# Nanobody design against a HEPN domain-containing protein

The nanobody covered a largely helical surface on a HEPN domain-containing protein from Hyphomicrobiales. There, a helix from early in the chain lay beside helices and a loop from near its end, mixing leucines, isoleucines and prolines with polar and charged side chains.

Target sequence: MAFGMRRSDLQAMAQAKLDDATILLAHGRFSNAYYLAGYAVELGLKACIAAQVNAETIPDKEFIKKIYSHVFPELIGLAGLAAEFKRRKDENPAFAANWAIVSEWSPDVRYEQRDPMSAQLMLQAIIEPERGVLPWIKTFW

Starting nanobody: QVQLVESGGGLVQVGGSLRLSCVVSGSISDPNIMGWYRQAPGKRREMVADIFVLGPANYAGSVKGRFTISRDNAKKTSYLQMNNVKPEDTGVYYCRLYNLSDYWGQGTQVTVSS

In silico complex, binder last:
Amino acid sequence: MAFGMRRSDLQAMAQAKLDDATILLAHGRFSNAYYLAGYAVELGLKACIAAQVNAETIPDKEFIKKIYSHVFPELIGLAGLAAEFKRRKDENPAFAANWAIVSEWSPDVRYEQRDPMSAQLMLQAIIEPERGVLPWIKTFW
Amino acid sequence: QVQLVESGGGLVQVGGSLRLSCVVSGSISDPNIMGWYRQAPGKRREMVADIFVLGPANYAGSVKGRFTISRDNAKKTSYLQMNNVKPEDTGVYYCRLYNLSDYWGQGTQVTVSS
């Protein structure tokens, strides 16, 4: 494939990015830990988008163009999760707080230096059981 | 396959100390959160302590100041040091590993006797 990514591949890649970020955090590589952790979220959201692609329909042109986005709210919308996301934020203040941290991520963080606290807070906001962003994404991916 | 093997449980006198260990083995990514839970007869399983990759540790109020969780990331091992134990600490202690999925050990019995 040049290259369609399968839903299961995206799930595995999200897990791998999270694992790599955890290793980097443990070894004091804070900027790269922060950077890779955000890609775990992106890949998880893309797995949710892959779950929406139905063999019985052809996605429209706008959908196809936005699939390659790095902007998490756009990916949430493409995954059909906008209502679920609003509900989760409204019902769970800890999730909303974690989202505020995670939403600061973009690919441009590759040009930034991150201190230990910001890297740890990003990874915690992503993985926290029941209240983290990625466990919520996993329920749909 | 992921396996969590607890050790160090047993009988300990009130006011004594006991150290629990949990080794994670099998084909596994590094654990994000390692923790210990316990269940007394007729009660729900409750959190005792957990610890993120670099810390900090979190503790149930009933054990704070008496128990210490630590982890050795290189060995994929967590430790629960139980000091000044009380009868209410009696129960089955379960190791927990979280890596987007939950993994649980089989449990190790801790019995506090007077």
């Amino acid at each position: 494939m040049a290259f369609g990514m399968r839903r299961s591949d995206l799930q595995a890649m999200a897990q791998a990015k999270l694992d790599d970020a955890t290793i980097l955090l443990a070894h004091g590589r804070f900027s790269n830990a922060y950077y890779l952790a955000g890609y775990a979220v992106e890949l998880g959201l893309k797995a949710c988008i892959a779950a929406q692609v139905n063999a019985e329909t052809i996605p429209d042109k706008e959908f196809i163009k936005k699939i390659y986005s790095h902007v998490f709210p756009e990916l949430i919308g493409l995954a059909g999760l906008a209502a679920e996301f609003k509900r989760r934020k409204d019902e769970n203040p800890a999730f909303a707080a974690n989202w505020a941290i995670v939403s600061e991520w973009s690919p441009d963080v590759r040009y930034e230096q991150r201190d230990p606290m910001s890297a740890q807070l990003m990874l915690q906001a992503i993985i926290e059981p029941e209240r983290g962003v990625l466990p919520w994404i996993k329920t749909f991916w | 396959q992921v396996q969590l093997v607890e050790s160090g449980g047993g009988l300990v006198q009130v006011g004594g100390s006991l150290r629990l260990s949990c080794v994670v083995s099998g084909s596994i990514s590094d654990p994000n959160i390692m923790g210990w839970y316990r269940q007394a007869p007729g009660k729900r399983r409750e959190m005792v302590a957990d610890i993120f990759v670099l810390g900090p540790a979190n503790y149930a109020g009933s054990v704070k100041g008496r128990f210490t969780i630590s982890r050795d990331n290189a060995k994929k091992t967590s430790y629960l040091q139980m000091n000044n134990v009380k009868p209410e600490d009696t129960g089955v202690y379960y190791c927990r590993l979280y890596n987007l999925s939950d993994y649980w050990g089989q449990g190790t019995q801790v019995t506090v006797s007077s």

All structures were predicted, and binding outcomes were computed from them rather than measured. Numbering is sequential along each chain and follows no antibody scheme. Each trial mutated the best nanobody so far, called the baseline.

## 1. Positions 29 and 30

Lysine in place of Ser29 and asparagine in place of Asp30, both in CDR1, were favored by the calculation and entered the baseline. Ser29 had hydrogen-bonded to the target's Asp19, while Asp30 had only grazed the surface. Both new residues packed against target Ile23, although the binder's Tyr98 lost its hydrogen bond to the backbone of target Ile127. The added packing may have helped, as may the more positive charge near Asp19.

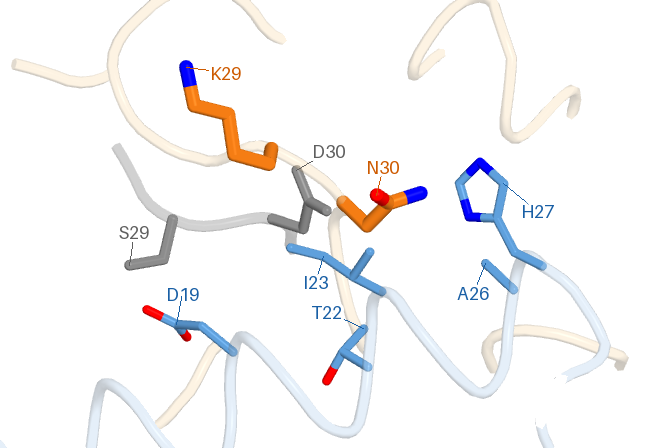
Lys29 and Asn30 near target Asp19, Thr22 and Ile23, with old side chains gray, new ones orange and target residues blue. Here and below, any dashes link polar atoms that lie close in one sampled model; the description keeps to bonds found in a majority of the models.

## 2. Positions 32 and 98

With glutamine in place of Asn32 and isoleucine in place of Tyr98, the nanobody was predicted to bind far more weakly. Asn32 had hydrogen-bonded to target Thr22, and Tyr98 in CDR3 had rested on target Ile127, Pro129 and Pro135. A branched isoleucine may have covered that patch less well than a ring, but the variant had no reliable pose to show this.

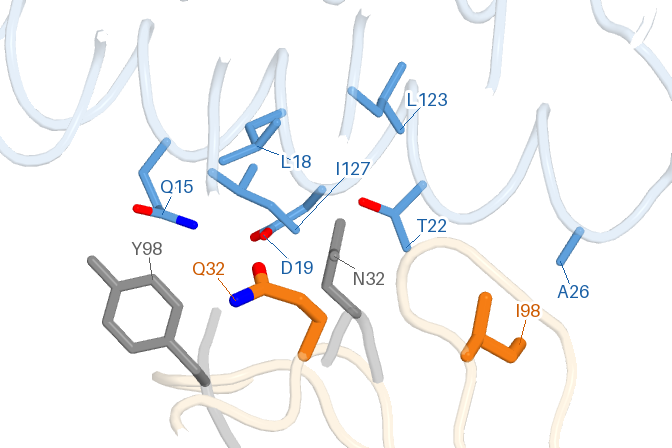
Gln32 and Ile98 with target Asp19, Thr22 and Ile127.

## 3. Positions 53 and 98

Alanine in place of Val53 and phenylalanine in place of Tyr98 were strongly disfavored, leaving the binding mode uncertain. Alanine shortened a CDR2 side chain that had touched target Leu25 and Ala26. Phenylalanine kept the ring and removed only the hydroxyl. Since Tyr98 made no hydrogen bond to the target in this baseline, its contacts offered no clear explanation.

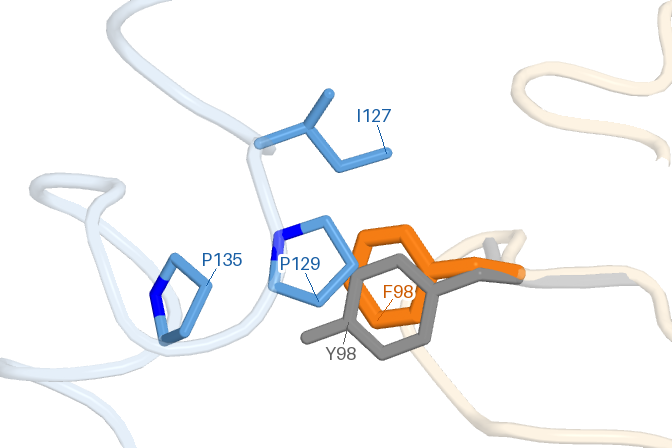
Phe98, overlaid on the baseline pose, beside target Ile127, Pro129 and Pro135.

## 4. Positions 96 and 98

Leucine in place of Arg96, with methionine in place of Tyr98, gave much weaker predicted binding. Arg96 had merely brushed target Pro129, whereas Tyr98 had packed against it. Trading a flat ring for a flexible chain was a plausible cost, though the new contacts could not be established.

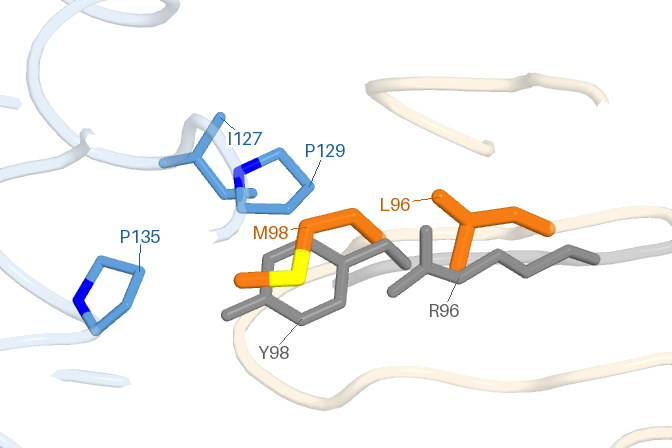
Leu96 and Met98 with target Ile127, Pro129 and Pro135.

## 5. Positions 55 and 96

This trial put isoleucine in place of Gly55 and glutamine in place of Arg96, and the calculation heavily disfavored it. No dependable complex emerged. The backbone of Gly55 had hydrogen-bonded to target Gln120, and a branched residue may have distorted that part of CDR2. Arg96 could also have mattered despite its marginal contact.

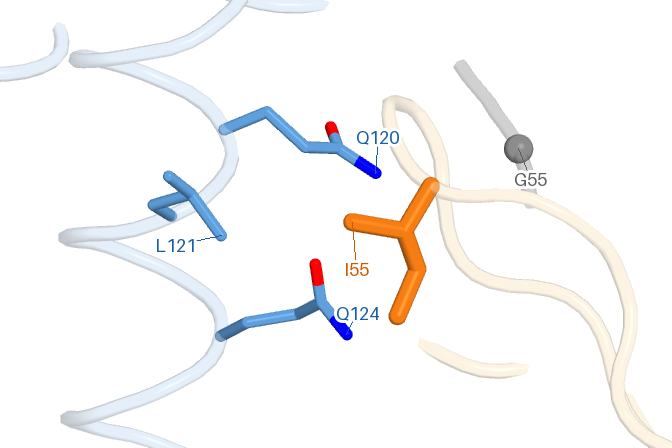
Ile55, superimposed on the baseline pose, near target Gln120, Leu121 and Gln124.

## 6. Positions 32 and 99

With tyrosine in place of Asn32 and glutamine in place of Asn99, the design was predicted to bind more tightly and became the baseline. Tyr32 gave up asparagine's hydrogen bond to target Thr22 and lay against target Gln124 and Ile127. Asn99 had hydrogen-bonded to target Gln15 and Asp19; the longer Gln99 bonded to Asp19 and Thr22.

Elsewhere, the backbone of the binder's Asn30 gained a bond to target Thr22, and Tyr98 regained its bond to the target's Ile127 backbone. The binder's Phe52 lost its packing against target Gln120, Leu123 and Gln124. The mutations may have been complementary, with glutamine taking over a polar partner while tyrosine added surface.

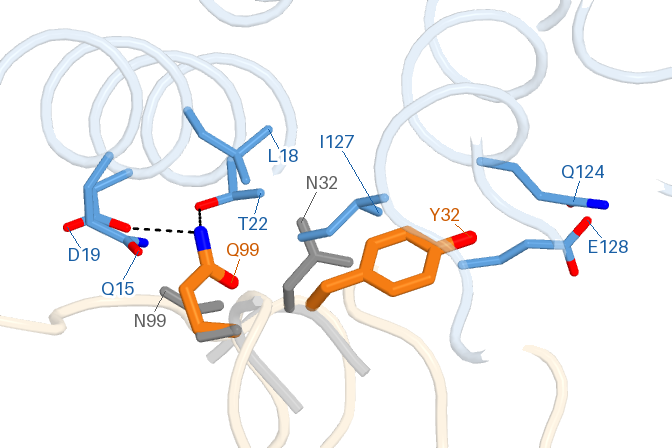
Tyr32 and Gln99 with target Asp19, Thr22, Gln124 and Ile127.

## 7. Positions 30 and 54

Leucine in place of Asn30 and phenylalanine in place of Leu54 were sharply disfavored. Asn30 had sat against target Ile23 and Ala26, and Leu54 against target Leu25 and Gln120. Leucine could in principle have kept Asn30's backbone hydrogen bond, so poor shape at either site was a possible cause, unconfirmed without a trustworthy pose.

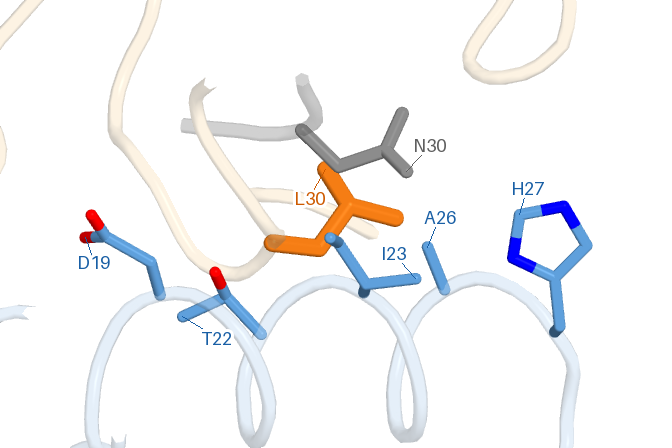
Leu30, overlaid on the baseline pose, near target Thr22, Ile23 and Ala26.

## 8. Positions 99 and 100

Arginine in place of Gln99 and tryptophan in place of Leu100 greatly weakened predicted binding. Leu100 had nestled among target Gln15, Leu18, Leu134, Pro135, Lys138 and Trp141. The variant could not be placed reliably. Tryptophan may have been too bulky for that mostly nonpolar site, and arginine too long to reproduce glutamine's hydrogen bonds.

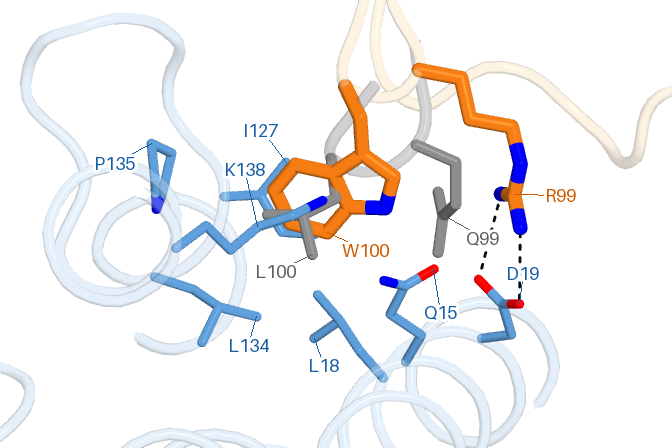
Arg99 and Trp100 with target Leu18, Asp19, Leu134 and Lys138.

## 9. Positions 32 and 33

Given methionine in place of Tyr32 and tyrosine in place of Ile33, the nanobody was predicted to bind more weakly. Met32 touched target Leu18, Asp19, Thr22 and Ile127. Where Ile33 had met only target Pro129, Tyr33 spread across Ile127, Glu128 and Pro129 and hydrogen-bonded to Gln124.

The binder's Phe52 also regained packing. However, Lys29 left target Ile23, and Asn30 lost its hold on target Thr22 and Ala26. Those CDR1 losses may have outweighed the new contacts.

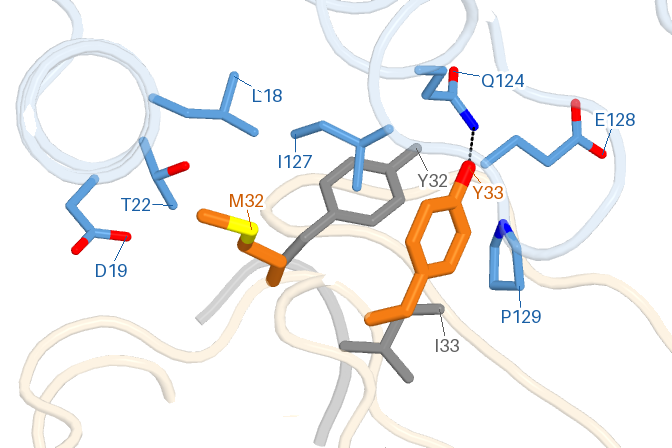
Met32 and Tyr33 with target Thr22, Gln124, Ile127 and Pro129.

## 10. Positions 54 and 98

Valine in place of Leu54, together with leucine in place of Tyr98, was strongly disfavored by the calculation. The resulting pose was uncertain, but leucine's side chain could not replace tyrosine's hydrogen bond to the target's Ile127 backbone. Valine may also have fallen short of target Leu25.

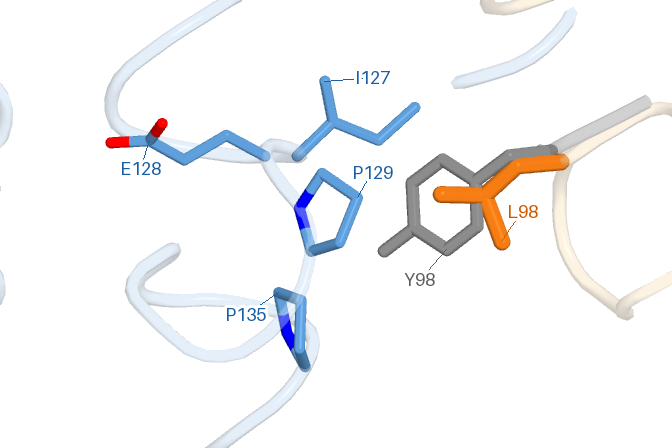
Leu98, set onto the baseline pose, beside target Ile127, Glu128 and Pro129.

## 11. Positions 54 and 100

The variant with proline in place of Leu54 and arginine in place of Leu100 was predicted to bind much more weakly. Both leucines had made nonpolar contacts, and no convincing arrangement replaced them. Proline may have strained CDR2, while arginine would have brought a charge toward target Leu18, Leu134 and the positive Lys138.

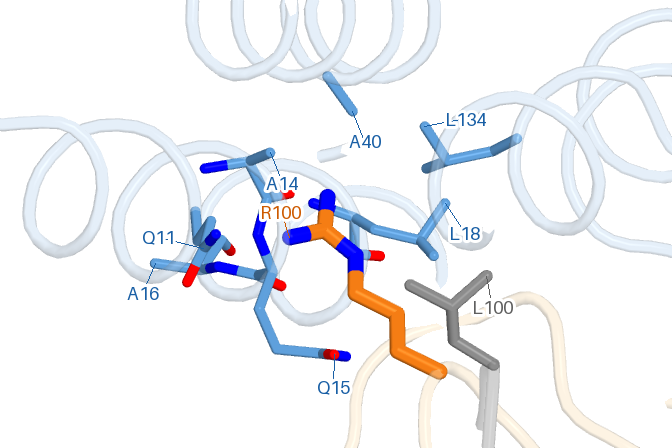
Arg100, overlaid on the baseline pose, near target Gln15, Leu18 and Leu134.

## 12. Positions 32 and 99

Leucine in place of Tyr32 and asparagine in place of Gln99 were heavily disfavored, with no well-defined interface. Asn99 had been tolerated earlier alongside Asn32, so context probably mattered. This pair removed the ring against target Gln124 and Ile127 and may have left neither position bonded to target Thr22.

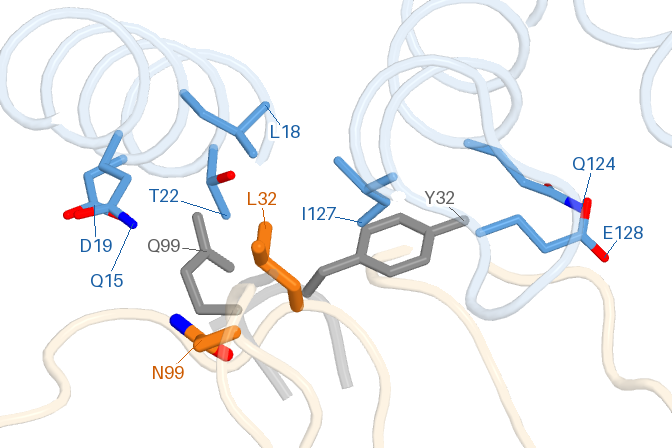
Leu32 and Asn99 with target Asp19, Thr22, Gln124 and Ile127.

## 13. Positions 98 and 99

With phenylalanine in place of Tyr98 and serine in place of Gln99, predicted binding fell steeply. Phenylalanine lacked a hydroxyl for the target's Ile127 backbone, and serine was probably too short to bridge target Asp19 and Thr22. The model was too uncertain to confirm either effect.

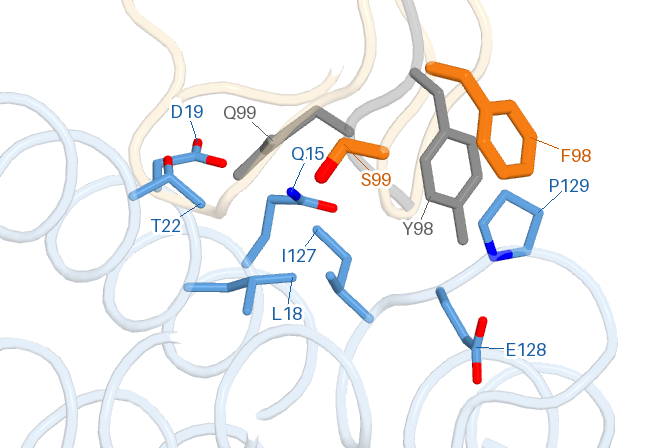
Phe98 and Ser99, superimposed on the baseline pose, with target Asp19, Thr22 and Ile127.

## 14. Positions 53 and 98

Phenylalanine in place of Val53 and isoleucine in place of Tyr98 were disfavored by a wide margin, and the nanobody found no clear placement. A large ring may have crowded target Ala26, where valine had fitted. Isoleucine lacked both the ring and the hydroxyl that tyrosine had presented to target Ile127 through Pro129.

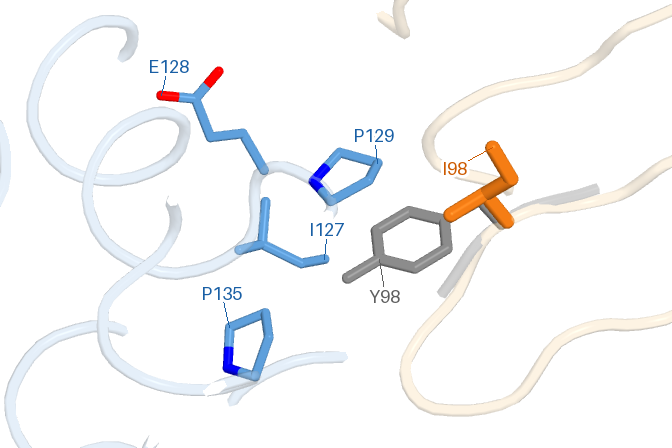
Ile98, set onto the baseline pose, beside target Ile127, Glu128 and Pro129.

## 15. Positions 53 and 99

Isoleucine in place of Val53 and methionine in place of Gln99 led to far weaker predicted binding, with contacts unresolved. Methionine resembles glutamine in length but lacks the amide, which suggested that the hydrogen bonds to target Asp19 and Thr22 mattered. Extra bulk against target Ala26 could also have contributed.

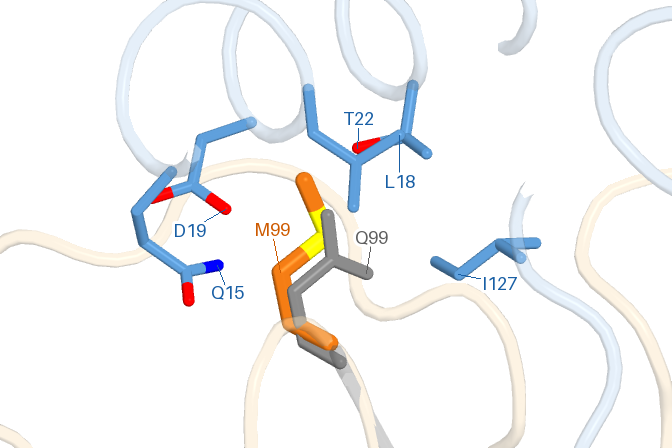
Met99, overlaid on the baseline pose, near target Leu18, Asp19 and Thr22.

## 16. Positions 29 and 98

Serine in place of Lys29 and arginine in place of Tyr98 were strongly disfavored and yielded no credible pose. Lys29 had packed against target Ile23, but serine had been compatible with an interface in the starting design. The likelier cause was a flexible, charged arginine where tyrosine had covered target Ile127 and Pro129, even with the target's acidic Glu128 nearby.

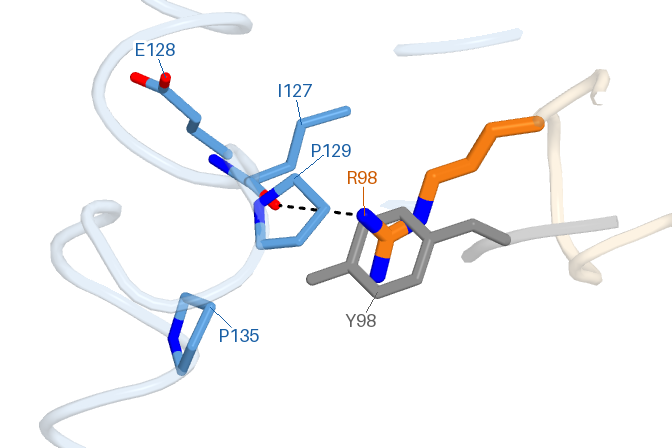
Arg98 with target Ile127, Glu128, Pro129 and Pro135.

## The resulting design and the target's preferences

The best design came from trial 6 and carried Lys29, Asn30, Tyr32 and Gln99. The calculation strongly favored it over the start, although its interface was predicted with only moderate confidence.

Final nanobody: QVQLVESGGGLVQVGGSLRLSCVVSGSIKNPYIMGWYRQAPGKRREMVADIFVLGPANYAGSVKGRFTISRDNAKKTSYLQMNNVKPEDTGVYYCRLYQLSDYWGQGTQVTVSS

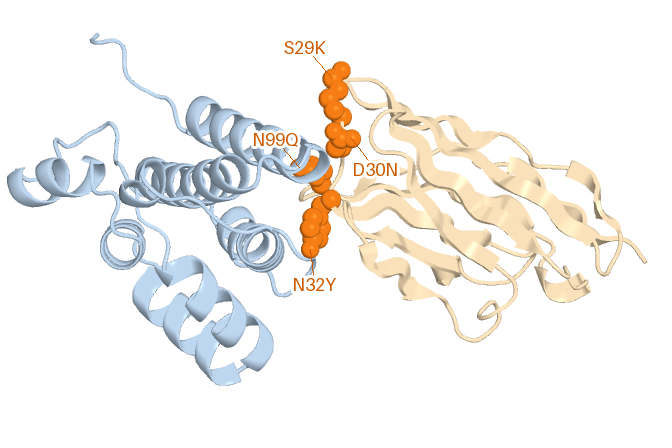
The whole final complex, with the target pale blue, the binder pale orange and side chains that differ from the start as orange spheres.

Because mutations came in pairs, preferences at single positions remained inferences. The predictions favored a CDR3 with tyrosine at 98, covering target Ile127 through Pro129 and bonding to the backbone, and glutamine at 99, bridging target Asp19 and Thr22. A medium-sized nonpolar leucine at 100 suited the site around target Leu18 and Leu134, while the unmutated Ser101 hydrogen-bonded to target Lys138.

In CDR1, the predictions favored lysine at 29 and asparagine at 30 against target Ile23, and tyrosine at 32 when paired with Gln99. In CDR2, they favored keeping the aliphatic Val53 and Leu54 against target Ala26 and Leu25. They argued against replacing Tyr98, since every pair that did so was strongly disfavored, and against removing the amide at 99, adding bulk or charge at 100, or gaining contacts elsewhere at the expense of those made by Lys29 and Asn30.